Reading substitutions in an antibody against an ArsR/SmtB regulator

The target is a Streptomyces metalloregulator of the ArsR/SmtB transcription factor family.

Target sequence: MDAQQTRAAVAVLKALADPTRFTVLWELGRGERPVGELAELAGVQVAAVSQHLARLRSAGLVVSRREGTRIYYRAAGDHVRALLEDAFLVAGAVADSPGARRRPGPDA

Starting antibody Fv, numbered sequentially along each chain: VH: QVQLVQSGAEVKKPGASVKVSCKASGYTFTDYYMHWVRQAPGQGLEWVGWIKPSVGGKFYAQKFRGRVTMTRDTSISTAYMELSRLRSDDTAVYYCARGQSDSLFTMPVFDPWGRGTLVTVSS VL: QAVLTQPPSVSGAPGQRVTISCTGSSSKTIKGYPVHWYQQLPGTAPKLLIYENNKRPSGVPDRFSGSKSGTSASLAITGLQAEDEADYYCQSVVGMGVELVFGGGTQLTVL

Modelled complex:
Amino acid sequence: MDAQQTRAAVAVLKALADPTRFTVLWELGRGERPVGELAELAGVQVAAVSQHLARLRSAGLVVSRREGTRIYYRAAGDHVRALLEDAFLVAGAVADSPGARRRPGPDA
Amino acid sequence: QVQLVQSGAEVKKPGASVKVSCKASGYTFTDYYMHWVRQAPGQGLEWVGWIKPSVGGKFYAQKFRGRVTMTRDTSISTAYMELSRLRSDDTAVYYCARGQSDSLFTMPVFDPWGRGTLVTVSS
Amino acid sequence: QAVLTQPPSVSGAPGQRVTISCTGSSSKTIKGYPVHWYQQLPGTAPKLLIYENNKRPSGVPDRFSGSKSGTSASLAITGLQAEDEADYYCQSVVGMGVELVFGGGTQLTVL
């Protein structure tokens, strides 16, 4: 694996390193949604969701389409859903392990 | 022919633990999430949590965290739920149910259900 | 969890139509997520009745139907029969789809 491939993989993980952004992408894993619905489901302002979507799109994790006056977002593919599911399952396994401790940090 | 066969009824004293088993047959055990749901006498259904048998990952409803442990043995296609520090209000029928989806991104449909295991907690 | 509210009981005569409501406490429940329905006959485990709001699994008669509008879902039973006397539960999700929740249940009595 070369340095470019490593940077790309890290960029994907960094795009997920925010609780709200992770939540938004998780909801898009469940189906295509307009921005207003995502804001409602995530409990944040539309402007904040739009910023999170821009970062997810820059990382290649979401795509969009226009239908009439509405813009719909979805997860980019099955591999994005698989990544999210594994992250959730790994976090659960780590929390149950003897001696495991959550790392304190601002970017967790 | 998909079946979930649960262990027999248990009578326990407060403070004890109980471990209920659920043996799956008629499908690939490791392809689907297994859920646990309980029902106190005369009461509604209450979701306890799930386990993904292929990897052993699990998630528990907040009410049960710290007291429930879900495990599995893939060699015998069996899921387990253990509830510790039993109280009288833990008296219930405990069901296992297959989440008919192999993904957390499809809201699970519970089909089939086991027949239930009555756990009675009395002093 | 009072996340999903169902009437505690409903009744109807044979041949009649009855409906059972399932109302979410917020738009974070029923409005954004599918609803499933289960039938529990006396002394038995629950059985899948309706999935994804309005779909019937094989073996469920077409007199059972489901619908969803806004934060409310509804189960309708037409041509009511004595064997329909059971408890009925709606199911959805909370916590952005990671936690499952049942309604409190509705006892259907056939008069």
């Amino acid at each position: 694996m070369d340095a470019q491939q490593t940077r790309a993989a890290v960029a994907v993980l960094k795009a997920l390193a925010d609780p709200t952004r992770f939540t938004v992408l998780w909801e898009l894993g469940r189906g295509e949604r307009p921005v207003g619905e995502l804001a409602e489901l995530a409990g944040v302002q539309v402007a904040a969701v739009s910023q999170h979507l821009a970062r997810l799109r820059s990382a290649g994790l979401v795509v969009s389409r226009r239908e009439g006056t509405r813009i719909y977002y979805r997860a980019a593919g099955d591999h994005v859903r698989a990544l999210l599911e594994d992250a959730f399952l790994v976090a659960g396994a780590v929390a149950d392990s003897p001696g495991a401790r959550r790392r304190p940090g601002p970017d967790a | 022919q998909v079946q979930l066969v649960q262990s027999g009824a248990e009578v326990k004293k407060p403070g004890a633990s109980v471990k209920v088993s659920c043996k799956a047959s008629g499908y690939t055990f490791t392809d689907y999430y297994m859920h646990w749901v309980r029902q106190a006498p005369g009461q509604g259904l209450e979701w306890v949590g799930w386990i993904k048998p292929s990897v052993g990952g699990k998630f528990y409803a907040q009410k049960f965290r710290g007291r429930v442990t879900m495990t599995r043995d893939t060699s015998i296609s069996t899921a387990y739920m253990e509830l510790s520090r039993l109280r009288s209000d833990d008296t219930a029928v405990y069901y296992c149910a297959r989440g008919q989806s192999d993904s957390l991104f499809t809201m699970p449909v519970f089909d089939p259900w086991g027949r239930g295991t009555l756990v009675t907690v009395s002093s | 969890q009072a996340v999903l509210t169902q009437p505690p009981s409903v009744s109807g005569a044979p041949g009649q139509r009855v409906t059972i409501s399932c109302t979410g406490s917020s738009s974070k429940t029923i409005k954004g997520y599918p609803v499933h329905w289960y039938q529990q006959l006396p002394g038995t485990a629950p059985k899948l009745l309706i999935y994804e709001n309005n779909k019937r699994p094989s073996g469920v008669p077409d007199r059972f139907s489901g619908s969803k509008s806004g934060t409310s879902a509804s189960l309708a039973i037409t041509g009511l029969q004595a064997e329909d006397e059971a408890d009925y539960y709606c199911q959805s999700v909370v916590g952005m789809g990671v936690e499952l929740v049942f309604g409190g249940g509705t006892q259907l009595t056939v008069l």

All structures and binding outcomes here are computed predictions, not measurements.

Heavy Trp50, in CDR-H2, rests against target Phe88 and Leu89. What's the verdict on heavy W50M?

Prediction: Neutral. Binding is about the same, and the starting design remains the baseline. Methionine only grazes target Phe88 and gives up Leu89. The contacts do not explain why this loss costs so little.

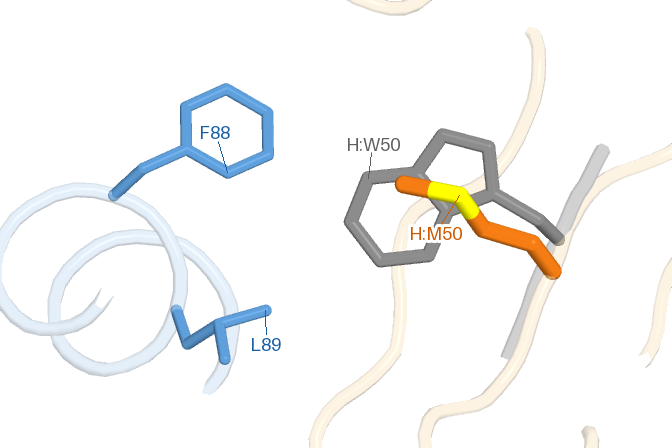
Heavy W50M beside target Phe88 and Leu89, with the old side chain in gray, the new one in orange and target residues in blue. Here and below, any dashes link polar atoms that lie close in one sampled model; some don't hold up in repeat predictions, and the text doesn't count them.

Light Gly32, in CDR-L1, makes a backbone hydrogen bond with target Arg33. Would light G32F help or hurt the interaction?

Prediction: Help, and this design becomes the baseline. Phenylalanine keeps the hydrogen bond and lies against target Glu37, Glu40 and Leu41, while neighbouring light Lys31 gains a salt bridge to Glu40. The ring probably covers a helical surface that glycine, having no side chain, leaves bare.

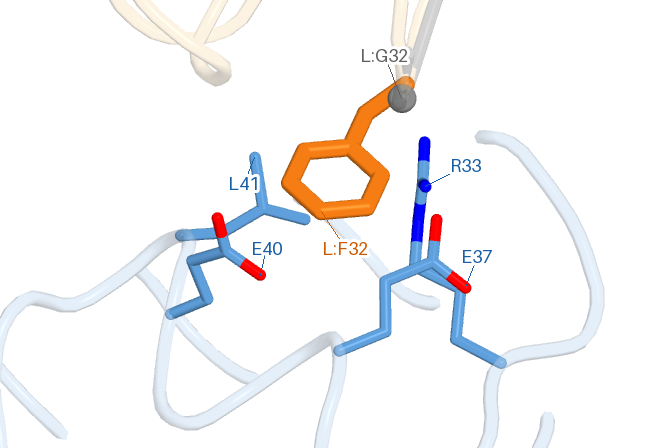
Light G32F with target Arg33, Glu37, Glu40 and Leu41.

Heavy Pro108, in CDR-H3, has no lasting contact with the target. Does heavy P108D compromise recognition?

Prediction: No, recognition improves greatly, and the substitution joins light G32F in the baseline. Aspartate forms a salt bridge with target Arg30, although heavy Leu104 loses its backbone hydrogen bond to that residue. Pairing the arginine's positive charge with a carboxylate appears to be well worth the exchange.

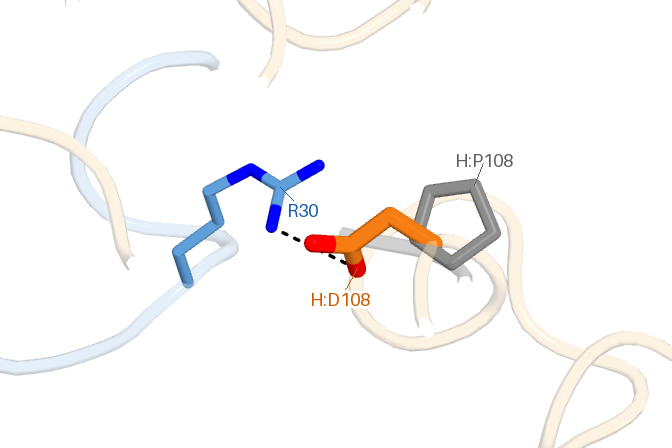
Heavy P108D with target Arg30.

Light Lys31, in CDR-L1, now forms a salt bridge with target Glu40. What's the verdict on light K31R?

Prediction: Neutral. Binding is essentially unchanged, so the baseline keeps lysine. Arginine makes the same salt bridge, while light Tyr33 loses contact with target Arg30. Either positive side chain seems able to serve this glutamate.

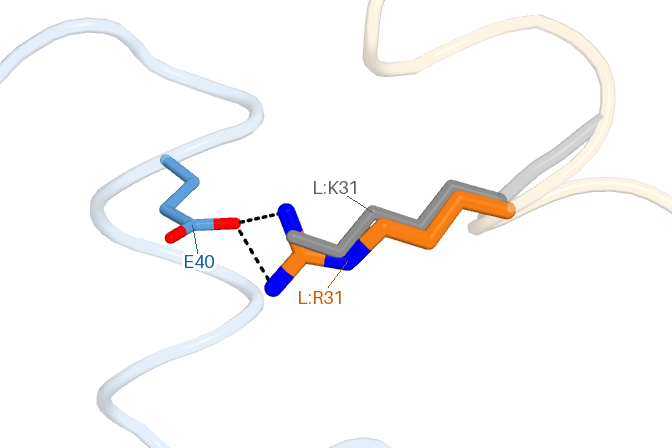
Light K31R with target Glu40.

Heavy Ser103, in CDR-H3, only brushes target Glu85. Light Tyr33, in CDR-L1, hydrogen bonds to target Glu27 and sits against Glu27, Arg30 and Leu41. Would heavy S103H + light Y33W help or hurt?

Prediction: Hurt, and neither substitution is kept. Histidine stays as marginal as serine. Tryptophan retains only the Arg30 contact, and both heavy Phe105 and light Gly97 lose an interaction with that arginine. The bulkier ring, which lacks tyrosine's hydroxyl, is the likelier cause, but this design does not separate the two changes.

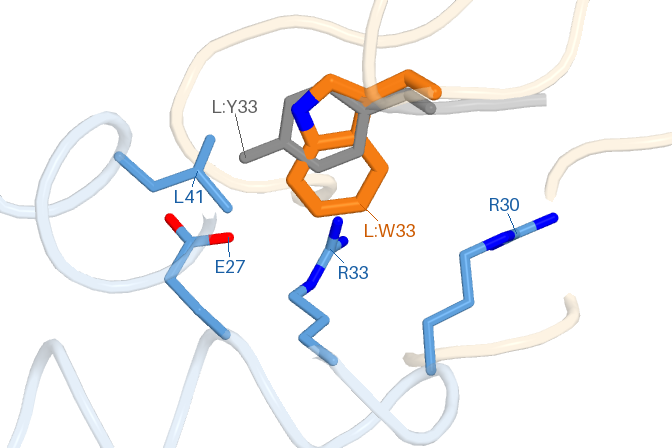
Light Y33W among target Glu27, Arg30, Arg33 and Leu41.

Heavy Gly57, in CDR-H2, scarcely reaches target Leu89. Light Met96, in CDR-L3, leans on target Trp26 and makes a backbone hydrogen bond with it. Does heavy G57E + light M96L compromise recognition?

Prediction: Yes, recognition is compromised, and the baseline stands. Glutamate meets target Leu89 and Ala93, while leucine keeps the hydrogen bond but loses the packing against Trp26. Packing also lapses between heavy Lys52 and target Glu85, and between light Tyr33 and target Leu41. Branched leucine may fit less well than flexible methionine, or the added charge may be unwelcome near an acidic helix face.

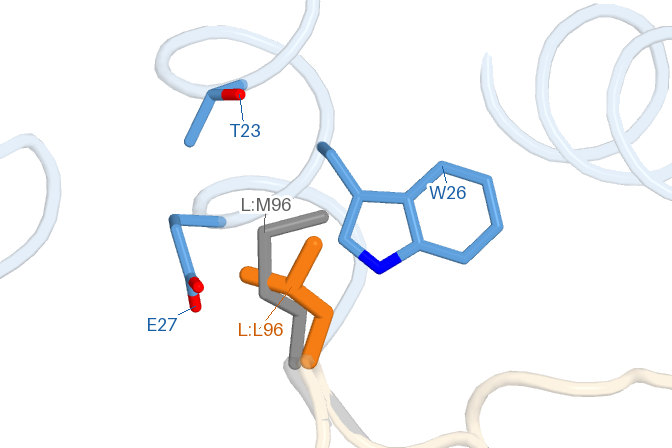
Light M96L with target Thr23, Trp26 and Glu27.

In the baseline, light Gly97 of CDR-L3 makes a backbone hydrogen bond with target Arg30. What's the verdict on light G97E?

Prediction: Unfavourable, with weaker binding, so glycine stays. The hydrogen bond disappears and glutamate finds no stable partner. Glycine probably permits a loop shape that presents the backbone to Arg30. An acid in an arginine's neighbourhood does not guarantee a salt bridge.

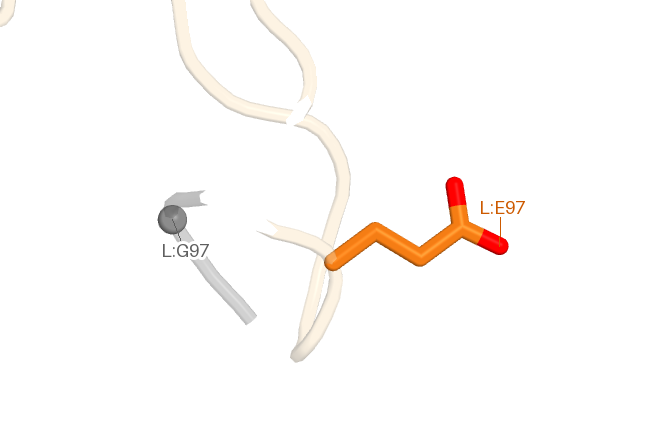
Light G97E, with the old binder laid onto the new pose and no target residue near enough to draw.

Heavy Gly57 sits at the edge of target Leu89, and light Tyr33 engages target Glu27, Arg30 and Leu41. Would heavy G57V + light Y33L help or hurt the interaction?

Prediction: Hurt badly, and the pair is dropped. Valine settles against Leu89, but leucine keeps only a faint touch on Arg30 and cannot supply the hydrogen bond to Glu27. Heavy Lys52 shifts its packing from target Glu85 to Leu89, and light Val98 loses target Trp26. Removing tyrosine plausibly does much of the damage, though a cost from replacing the glycine cannot be excluded.

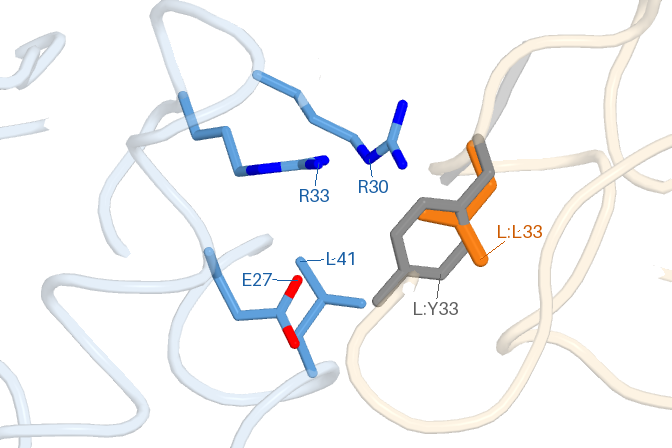
Light Y33L among target Glu27, Arg30, Arg33 and Leu41.

Light Tyr33 offers both a ring, lying against the target, and a hydroxyl suited to bonding with target Glu27. Does light Y33H, on its own, compromise recognition?

Prediction: Yes, recognition suffers, and tyrosine stays. Histidine still contacts target Arg30 but loses Glu27 and Leu41. The backbone hydrogen bonds from heavy Phe105 and light Gly97 to Arg30 also go. Tryptophan, leucine and histidine all lose the Glu27 bond, which suggests that this site needs a polar group held at tyrosine's particular reach.

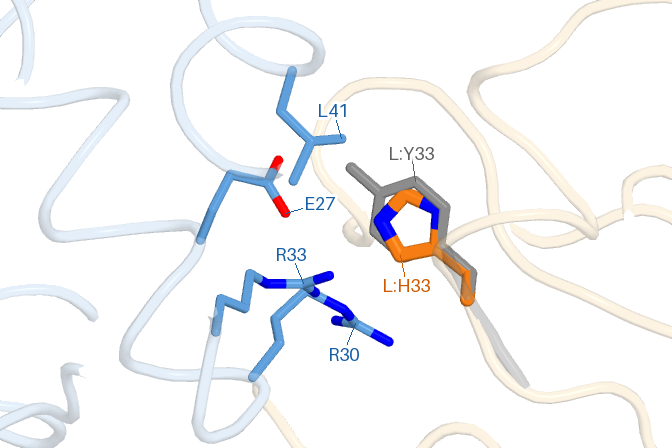
Light Y33H among target Glu27, Arg30, Arg33 and Leu41.

Heavy Phe105, in CDR-H3, nestles among target Trp26, Gly29, Arg30, Arg81 and Leu84. Like light Gly97, it makes a backbone hydrogen bond with Arg30. What's the verdict on heavy F105Q + light G97D?

Prediction: Strongly unfavourable, with much weaker binding, so the baseline holds. Glutamine hardly meets Arg30, aspartate has no consistent contact, and the antibody shifts on the target. New contacts appear, including a salt bridge from heavy Lys58 to target Asp96, but heavy Leu104 lets go of target Glu85. Losing the enclosed ring and losing the flexible glycine may both contribute.

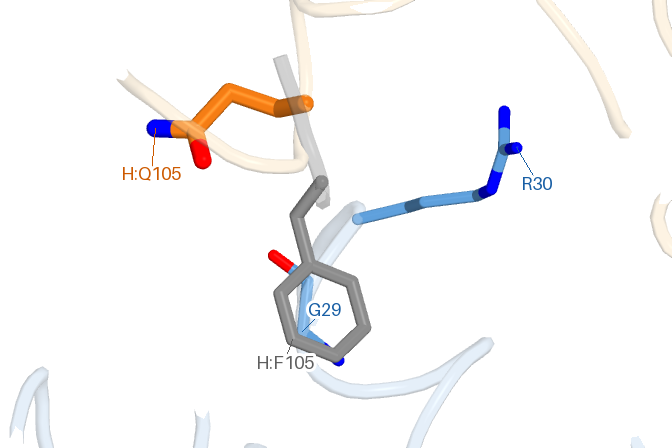
Heavy F105Q with target Gly29 and Arg30, the old binder laid onto the new pose.

Light Val98, in CDR-L3, touches the rings of target Trp26 and Phe88. Would light V98D help or hurt?

Prediction: Hurt severely, and valine is retained. Aspartate stays beside Phe88 but loses Trp26, and heavy Lys52 loses its packing against target Glu85. The likely penalty comes from drawing a charged group out of water and onto an aromatic patch that offers it no compensating charge.

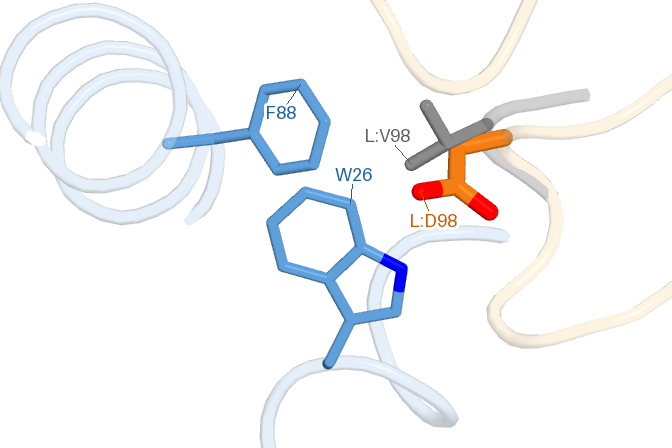
Light V98D with target Trp26 and Phe88.

Heavy Leu104, in CDR-H3, fits against target Trp26, Glu85 and Phe88, with a backbone hydrogen bond to Glu85. Does heavy L104P compromise recognition?

Prediction: Yes, and by a large margin, so leucine stays. Proline still contacts Glu85 but loses both aromatic partners and the hydrogen bond. Light Lys28 and Tyr33 also come away from target Leu41. Proline has no backbone NH to donate, reaches less far and constrains the loop, all of which could matter here.

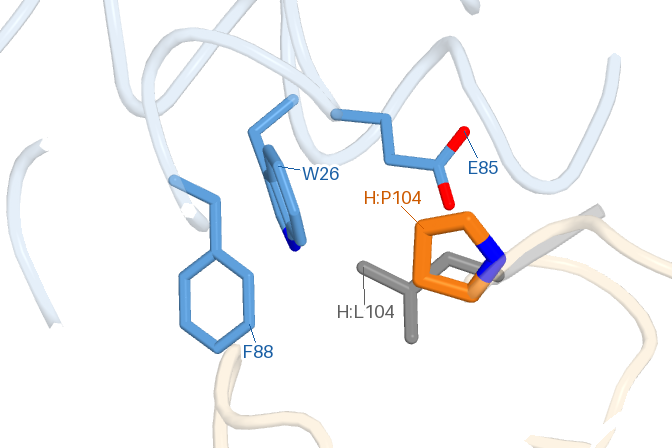
Heavy L104P with target Trp26, Glu85 and Phe88.

Heavy Val55, in CDR-H2, makes only glancing contact with target Leu89. What's the verdict on heavy V55W?

Prediction: Neutral. Binding is about the same, and the substitution is not carried forward. Tryptophan spreads across target Leu89, Val90 and Ala93, yet the added contact brings no clear benefit. Perhaps this rim of the interface contributes little.

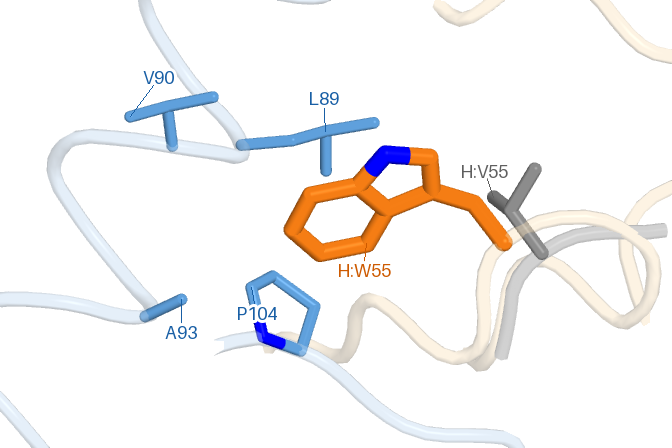
Heavy V55W with target Leu89, Val90, Ala93 and Pro104.

Heavy Phe105 reaches from target Trp26 and Arg30 across to Arg81 and Leu84, while light Val98 meets target Trp26 and Phe88. Would heavy F105S + light V98I help or hurt the interaction?

Prediction: Hurt a great deal, and neither is adopted. Serine keeps just a trace of contact with Arg30. Isoleucine holds Trp26 but loses Phe88, and light Met96 trades its packing against target Trp26 for Leu41. Both designs that replace heavy Phe105 with a polar residue fare very poorly, which points to the ring, although each includes a second substitution.

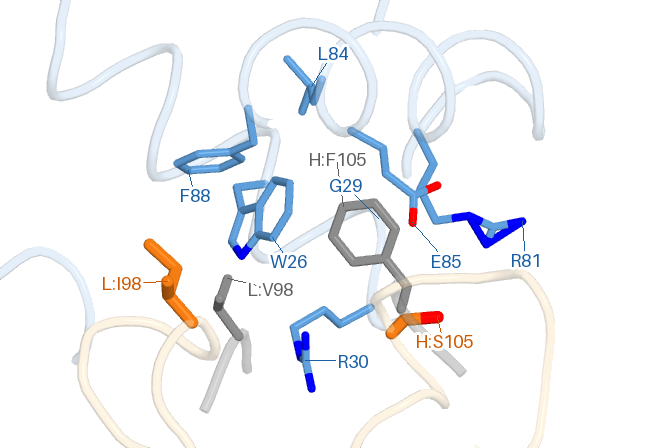
Heavy F105S + light V98I with target Trp26, Gly29, Arg30, Arg81, Leu84, Glu85 and Phe88.

Light Lys31 pairs with target Glu40. Light Phe32 covers target Glu37, Glu40 and Leu41 and makes a backbone hydrogen bond with target Arg33. Does light K31R + light F32G compromise recognition?

Prediction: Yes, recognition weakens, and the baseline is kept. The salt bridge and hydrogen bond survive, but the ring's contacts vanish. Since light K31R alone is neutral, the loss most likely comes from removing phenylalanine, in agreement with the earlier gain from adding it.

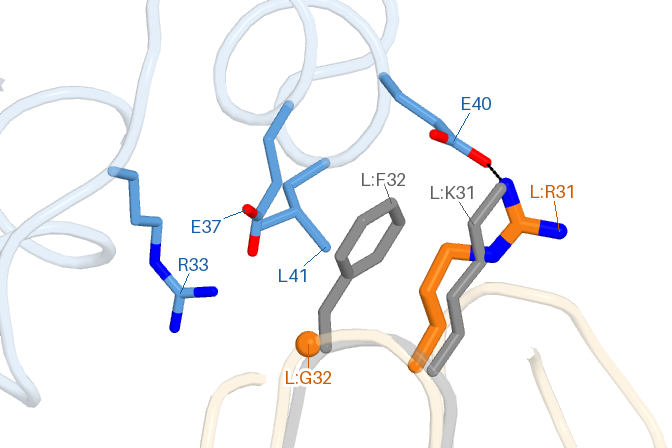
Light K31R + light F32G with target Arg33, Glu37, Glu40 and Leu41.

Heavy Phe29 and Tyr32, both in CDR-H1, make no sustained contact with the target. What's the verdict on heavy F29L + heavy Y32H?

Prediction: Favourable. Binding improves, and both substitutions enter the baseline. Neither new residue engages the target, and light Tyr33 loses its contact with target Leu41, so the contacts do not explain the gain. An indirect effect on loop shape is possible, and neither substitution can be credited alone.

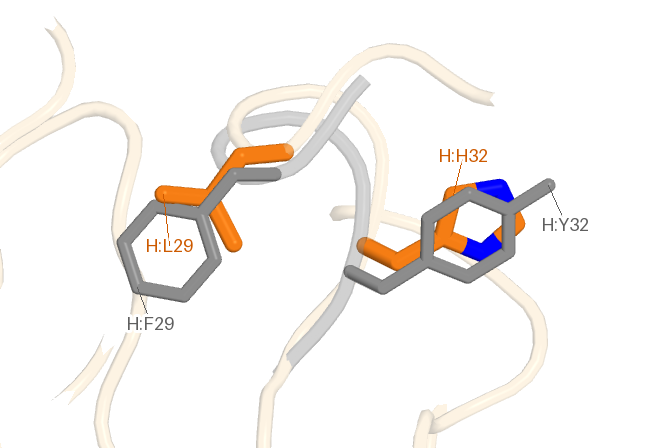
Heavy F29L + heavy Y32H, with no target residue near enough to draw.

The best design overall combines light G32F with heavy F29L + Y32H + P108D. It is predicted to bind far better than the start, and its interface is modelled with confidence.

Final sequence: VH: QVQLVQSGAEVKKPGASVKVSCKASGYTLTDHYMHWVRQAPGQGLEWVGWIKPSVGGKFYAQKFRGRVTMTRDTSISTAYMELSRLRSDDTAVYYCARGQSDSLFTMDVFDPWGRGTLVTVSS VL: QAVLTQPPSVSGAPGQRVTISCTGSSSKTIKFYPVHWYQQLPGTAPKLLIYENNKRPSGVPDRFSGSKSGTSASLAITGLQAEDEADYYCQSVVGMGVELVFGGGTQLTVL

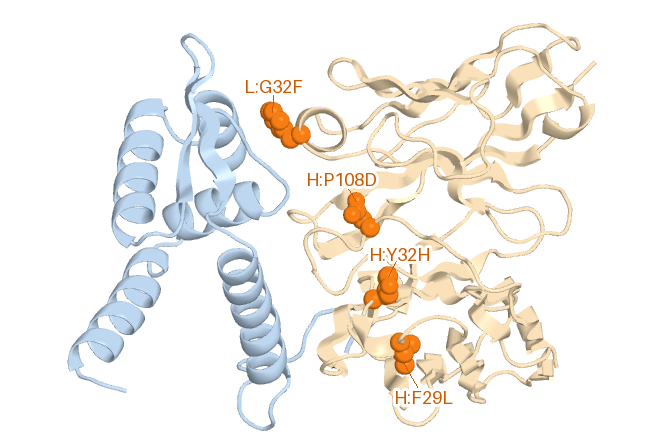
The whole final complex, with the target in pale blue, the binder in pale orange and side chains that differ from the start as orange spheres.

For this target, the predictions favour a hydrophobic centre surrounded by well-placed polar partners. At the centre, they favour an aromatic ring at heavy 105, between target Trp26, Arg30 and Leu84, and nonpolar side chains at heavy 104, light 96 and light 98, on the patch formed by target Trp26 and Phe88. The evidence for heavy Phe105 and light Met96 comes only from paired substitutions.

Around that centre, they favour an acid at heavy 108 for target Arg30, tyrosine at light 33 for target Glu27, and phenylalanine at light 32 over target Glu37, Glu40 and Leu41. Lysine or arginine at light 31 suits target Glu40, and glycine at light 97 preserves a backbone bond to Arg30. Heavy Tyr33 and Lys52 partner target Glu85 in the model, though neither is varied.

The predictions argue against acids at light 97 and 98, proline at heavy 104, polar replacements for heavy Phe105, and giving up light Tyr33. They show little reward for extra bulk at heavy 55, so more contact alone is no assurance of a better design.